Designing a minibinder against a Rap1a immunity domain protein

The target is a Rap1a immunity protein domain-containing protein from Comamonadaceae, possibly just one domain of it.

Target sequence: MKVPRSTAAAAVAWLLVHAPGAQSASPAPPFDVAYRAWEVVTELARHYGDPTVSGECGKTFRPFVIPGLRRQTPQEQDVAAAACLQAARSACTNAKLRTPAEIAKKCEEFR

Starting binder, 93 residues: EKKKLSKEELAEFKEDVQAVAKDLEEFVKENGKEEAKAYAELAAALKEVVKAPEEDIQKLFDKAEKIVDKGKLSDELGKKFRFIKDRFELLQL

Predicted complex (target, then binder):
């Protein structure tokens, strides 16, 4: 596998390679992982009253969720998942945020 | 203090809500009334969100969430509902 040129693409490619059932015909894990990342960044954004905590996740994840939007290619889905994973990793590892204990457990998967 | 959405932002958000409501109505049409009761109730609740002034939307979402919490919806549709509810909250931050 070639190394992607961006950190976000590299992280997504690594996750897809290591995910159970990560055959080209069954890409179910990216949506579930991205949705869990969305949940975490949403909880943190709400807790701190700061929508920037969610980064680009909500915007790029919207087409996965809302019917009738243009169907995304697998590459576009990877980019959307990366945006959510990056936002979750950034928020969960930010030393300036005091992550509440109940959210901290959810953050473990995104470190 | 919650931020007010522009007229354009609110309209775009309501289009997303309407799209989810239509998805629920398609499920109701394809299935029997007994199996699809929660879907029909949630679709009706989301249509009330579409019609409502901005200041009432969060209350209507909180009420609709009780339908989702009863657990008669597919996991995918429950996630669609929670996404639009949470997104509205974030748009107001």

The target's site combines the aromatic Tyr35 and Trp38, a nonpolar stretch from Val65 to Pro67, and the positively charged Arg46 and Arg62. The binder meets it with its first and fourth helices and its tail. All structures and changes in binding described here come from computation, with nothing measured. Each mutant is made from the baseline, the best binder so far, and compared with it.

What happens with Asp23Glu and Lys79Glu? The model finds this mutant less likely to bind. Position 23, in the first helix, still rests against target Pro67. Position 79, in the fourth, trades a salt bridge to target Asp32 and its hold on Tyr35 for a bridge to Arg46, apparently a poor exchange.

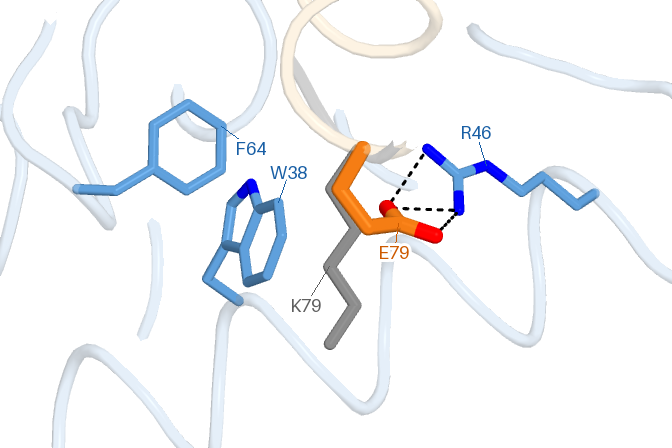
Lys79Glu near target Trp38 and Arg46, the old binder overlaid on the new pose, with the old side chain gray, the new orange and target residues blue. Each close-up shows one of several predicted models, with close polar atoms joined by dashes; the text goes by what most predictions agree on, which may be fewer bonds.

How do Glu26Lys, Asn31His, Lys80Gln and Arg87Thr fare together? Predicted binding becomes far less likely. In the baseline, Lys80 lies against target Val65 and Arg87 against target Trp38, while the other two make no lasting contact. The mutant cannot be placed reliably, so the cause stays open.

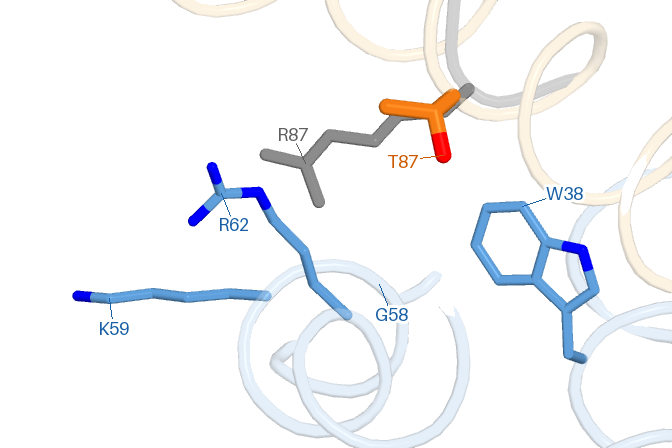
Arg87Thr, overlaid on the earlier pose, near target Trp38 and Arg62.

What about pairing Lys79Glu with Lys80Gln? This mutant is much less likely to bind, by the model, and finds no convincing position. Two neighbouring positive charges disappear, including the partner of target Asp32, which may unsettle the fourth helix.

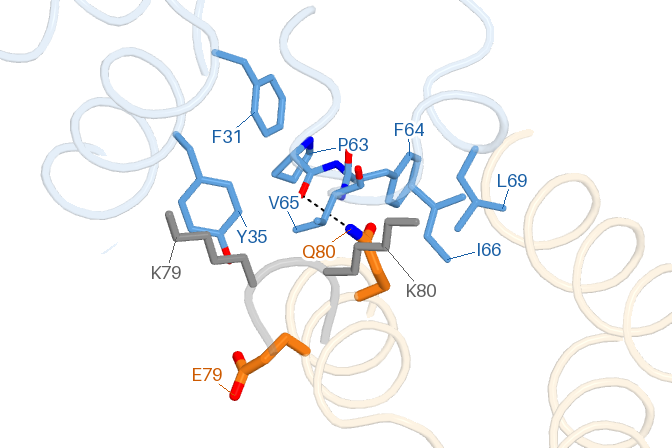
Lys80Gln and Lys79Glu near target Tyr35, Val65 and Ile66.

And if Lys80Gln comes with Asp86Gly? Binding is now predicted to be more likely, and both replacements enter the baseline. Gln80 stays against target Val65. Glycine, having no side chain, gives up the fourth-helix aspartate's bridge to target Arg46 and only grazes Trp38, which binder Arg87 and Leu90 also leave. These contacts do not explain the gain.

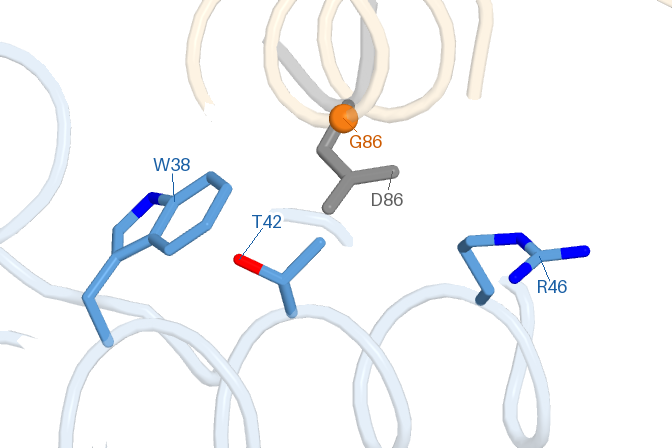
Asp86Gly beside target Trp38, Thr42 and Arg46.

What do Val17Ala and Lys79Glu do here? They make binding less likely in the model. Position 17 has no steady contact either way. Glu79 holds target Tyr35 but cannot pair with the acidic Asp32. The binder also shifts, and its Gln80 and Phe83 lose target Val65, which may add to the cost.

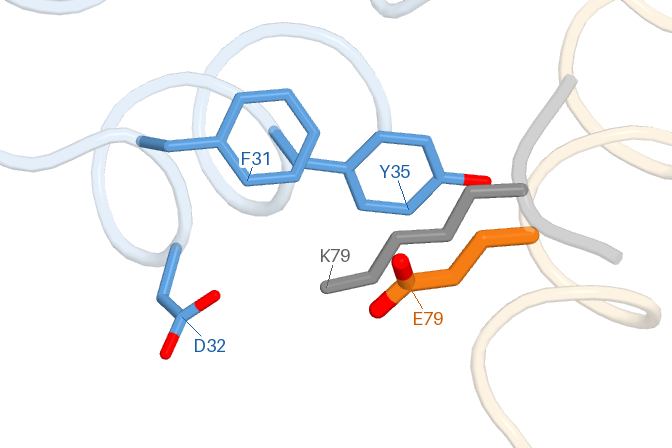
Lys79Glu among target Phe31, Asp32 and Tyr35.

Where do Phe13Ile and Asp23Glu lead? To a mutant computed as more likely to bind, which becomes the baseline. Position 13 stays off the interface, while the longer Glu23 settles against target Pro67, which aspartate had only been brushing. Binder Val20 also reaches that proline, and Gln80 hydrogen-bonds to the backbone of target Val65. A closer fit here plausibly helps, though neither replacement can claim it alone.

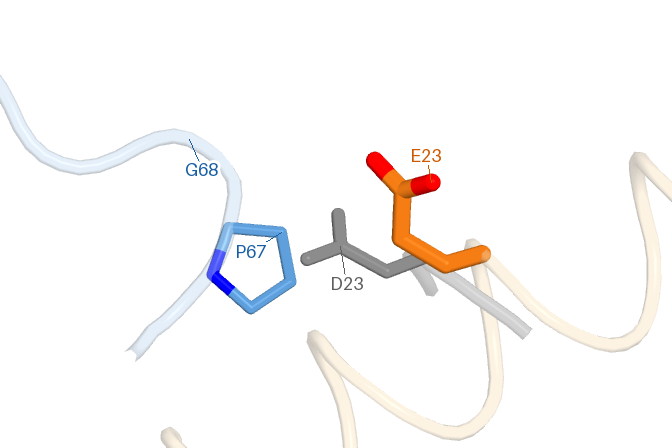
Asp23Glu beside target Pro67 and Gly68.

What follows from Asp16Gly, Val20Leu, Ile84Val and Leu93Ile? The predicted chance of binding falls. Gly16 cannot bridge to target Arg62, and binder Glu12 loses its bridge there too. Positions 20 and 84 release target Pro67 and Ile66 respectively, and Ile93 in the tail no longer meets target Arg46. A loosened first helix is a likely contributor.

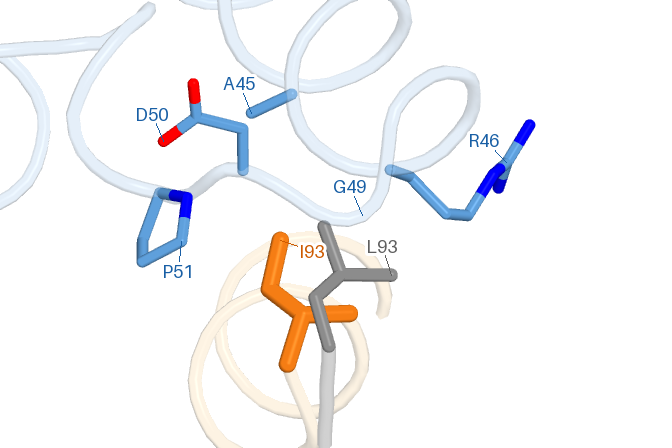
Leu93Ile near target Ala45, Arg46, Gly49 and Pro51.

How does the binder take Ala19Phe with Ile84Val? It is less likely to bind, by the model. The new ring spans target Ile66 and Pro67, and Val84 still touches target Ile66. However, binder Val20, Glu23 and Gln80 all come off the proline, suggesting that one bulky group displaces several useful contacts.

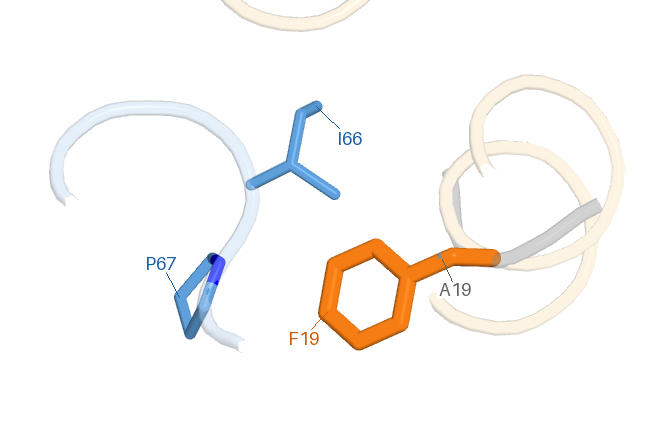
Ala19Phe near target Ile66 and Pro67, the old binder overlaid on the new pose.

What of Leu90Met and Leu93Lys, near the chain's end? The model makes binding far less likely. Met90 leaves target Trp38 and Thr42 for Ala45, Arg46 and Pro51, where binder Leu93 used to sit. Lys93 merely skims target Arg46, and a positive charge probably suits neither that arginine nor its nonpolar neighbours.

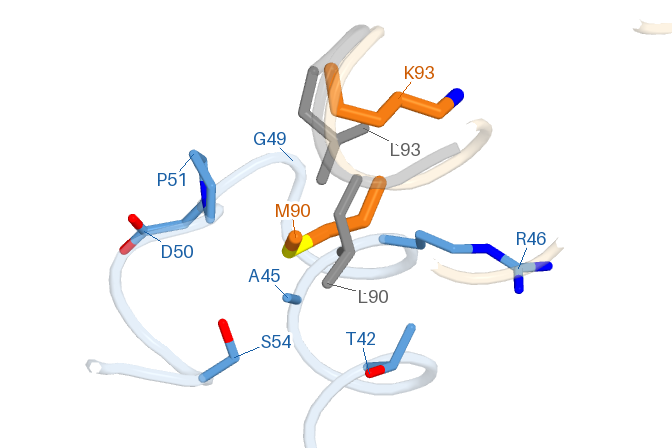
Leu90Met and Leu93Lys near target Thr42, Ala45, Arg46 and Pro51.

What comes of Val20Trp and Arg82Tyr? Modelled binding is much less likely, with no dependable arrangement of the complex. In the baseline, Val20 fits against target Pro67 and Arg82 hardly reaches target Tyr35. Tryptophan may be too large for the valine's place, but that is untested alone.

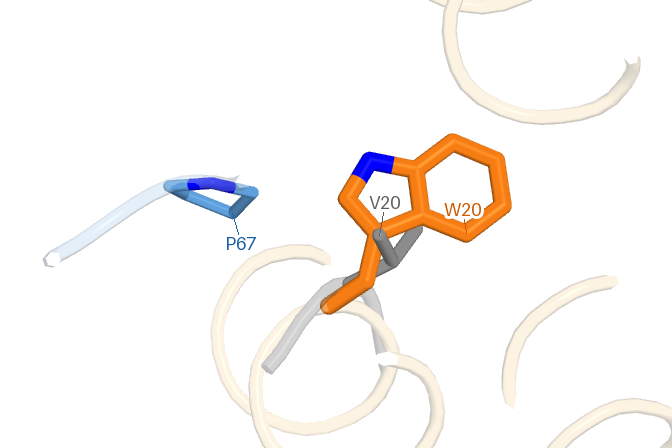
Val20Trp, overlaid on the earlier pose, beside target Pro67.

How do Leu77Gln, Lys79Glu, Arg87Thr and Leu93Val combine? The mutant is more likely to bind, by the model, and all four are carried forward. Glu79 bridges to target Arg5 in place of Asp32, keeping its packing and backbone hydrogen bond with target Tyr35. Thr87 largely gives up target Trp38 but removes a positive charge near Arg62, perhaps easing repulsion. Gln77 makes no steady contact, and the smaller Val93 retains target Arg46 and Gly49 as binder Leu90 gains target Ala45. Glu79 featured in earlier losses, so its worth seems to depend on its surroundings.

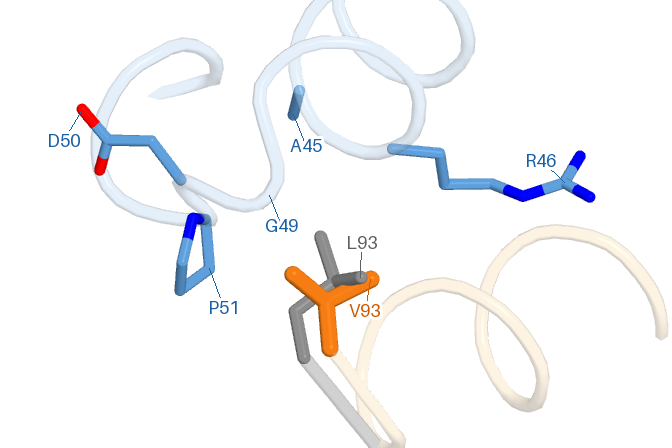
Leu93Val near target Ala45, Arg46, Gly49 and Pro51.

What is the effect of Tyr39Glu and Leu90Asn? The computed likelihood of binding drops. Position 39, in the second helix, is off the interface. Leu90 covers target Thr42, Ala45, Arg46 and Pro51, whereas polar asparagine keeps only the threonine, so lost nonpolar packing is the probable cause.

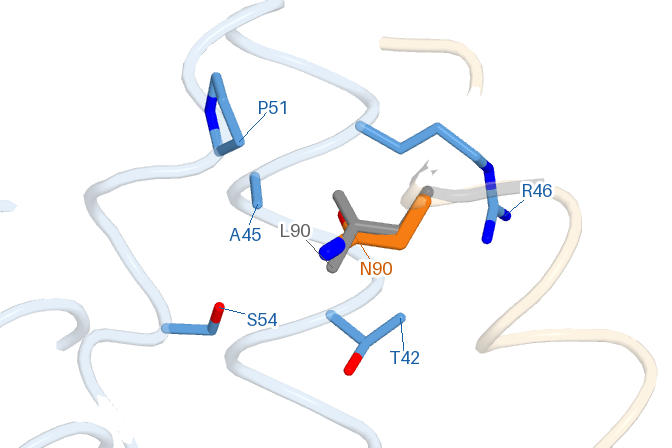
Leu90Asn near target Thr42, Ala45, Arg46 and Pro51.

And Phe27Leu, Tyr39Phe, Glu79Asp and Leu90Phe? Together they leave the binder far less likely to bind in the model. Positions 27 and 39 had little or no contact to lose. The shorter Asp79 misses target Arg5 and scarcely meets Tyr35, Phe90 loses target Arg46, and the binder shifts. Reach at 79 and shape at 90 may both matter.

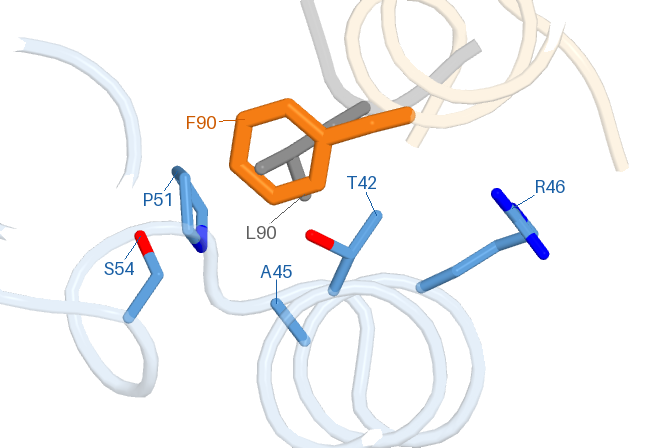
Leu90Phe near target Thr42, Ala45, Arg46 and Pro51.

What changes with Ser74Ala and Glu79Asn? Binding is predicted to be less likely. Loop position 74 has no steady contact in either form. Neutral Asn79 still leans on target Tyr35 but loses the backbone hydrogen bond and the bridge to target Arg5. A new bridge from binder Glu76 to target Arg70 apparently does not compensate.

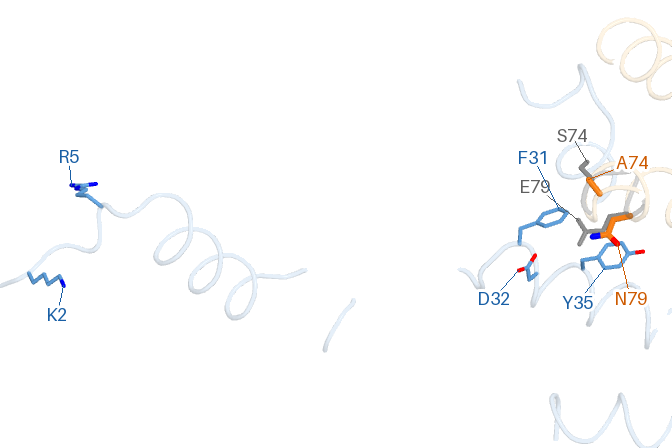
Glu79Asn and Ser74Ala with target Arg5, Asp32 and Tyr35.

How do Leu73Trp and Phe83Leu turn out? The model rates binding much less likely and cannot settle on a placement. Leu73 is a loop residue without steady contact, but Phe83 sits centrally among target Tyr35, Trp38, Gly58, Arg62, Val65 and Ile66. Leucine probably cannot fill the space of that broad ring.

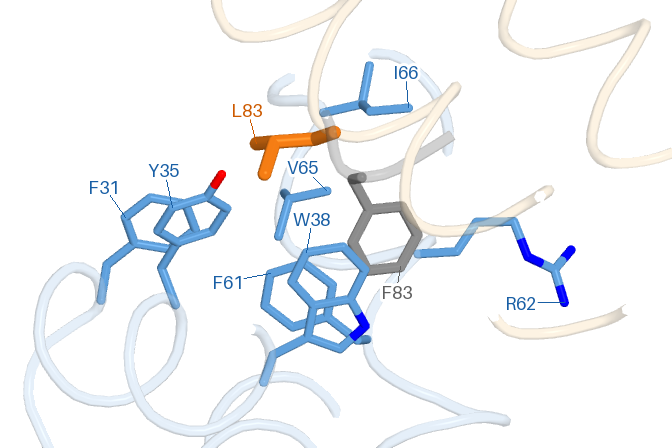
Phe83Leu among target Tyr35, Trp38, Arg62 and Val65.

What do Glu23Lys, Leu73Glu, Glu79Asp and Arg82Lys bring? A far lower predicted chance of binding, and no trustworthy structure. Positions 73 and 82 contribute little contact in the baseline, so disturbing Glu23 on target Pro67 or shortening Glu79 opposite target Arg5 are reasonable, unproven explanations.

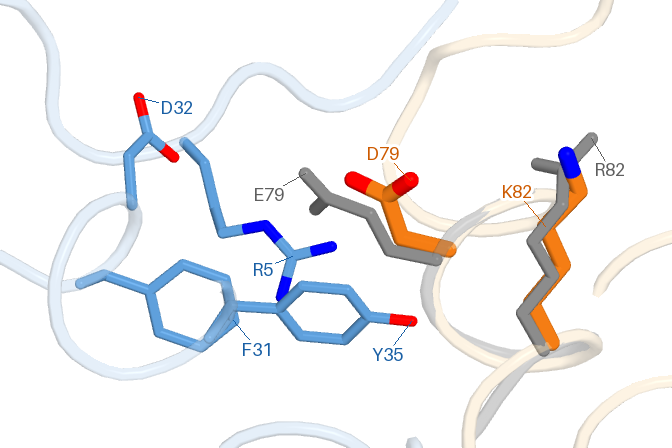
Glu79Asp and Arg82Lys, overlaid on the earlier pose, near target Arg5 and Tyr35.

What results from Val20Ile, Leu73Val, Gln80Asn and Phe83Leu? This mutant is far less likely to bind, by the model. Position 73 stays off the interface. Ile20 and Asn80 move from target Pro67 to Ile66, and the hydrogen bond to target Val65 disappears. Leu83 keeps target Tyr35 and Trp38 but loses the ring's other partners, and binder Glu79 loses target Arg5. New bridges to target Arg71 seem insufficient to repay this.

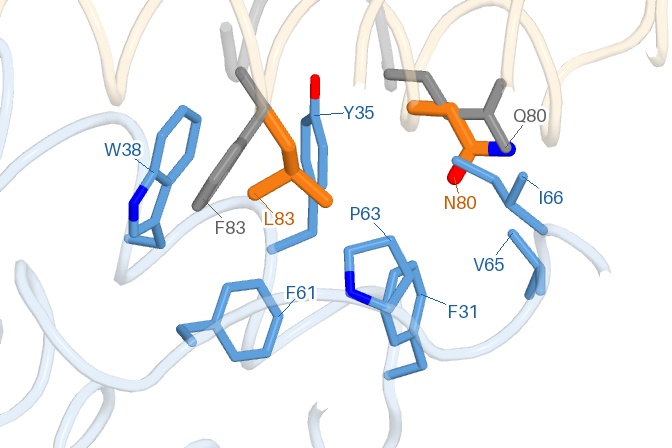
Phe83Leu and Gln80Asn near target Tyr35, Trp38, Val65 and Ile66.

The best design overall carries Phe13Ile, Asp23Glu, Leu77Gln, Lys79Glu, Lys80Gln, Asp86Gly, Arg87Thr and Leu93Val. It is predicted to be far more likely to bind than the start, with a confidently modelled interface.

Final sequence: EKKKLSKEELAEIKEDVQAVAKELEEFVKENGKEEAKAYAELAAALKEVVKAPEEDIQKLFDKAEKIVDKGKLSDEQGEQFRFIKGTFELLQV

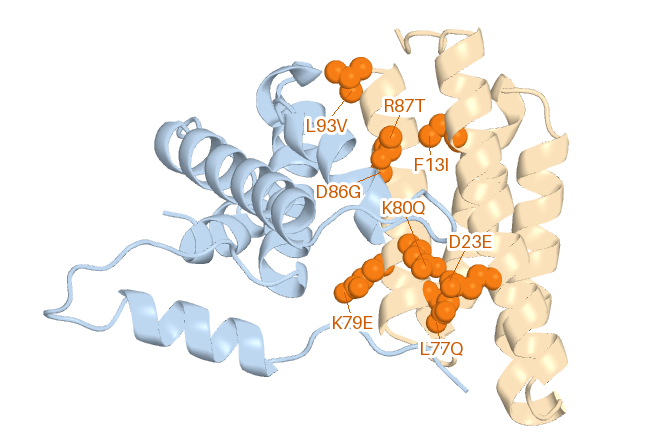
The final complex, target pale blue and binder pale orange, with side chains that differ from the start as orange spheres.

What, then, does this target want? The predictions favor a fourth helix with aromatic Phe83 between target Tyr35, Trp38 and Val65, and aliphatic Leu90 against target Thr42, Ala45 and Pro51. They favor polar side chains with enough reach, Gln80 to the backbone of target Val65 and Glu79 to target Arg5, though that glutamate succeeds only alongside Gln77, Thr87 and Val93.

Around this core, the favored design sets acids opposite arginines: Glu12 and Asp16 at target Arg62, and Glu89 at target Arg46. Binder Val20 and Glu23 cover target Pro67, and binder Ile84 covers target Ile66. Because the replacements came in groups, the cautions are inferences: the predictions lean against bulky rings at binder positions 19 and 20, losing the acid at 16, shortening 79 or 80, replacing Phe83 or Leu90, and a positive charge at 93.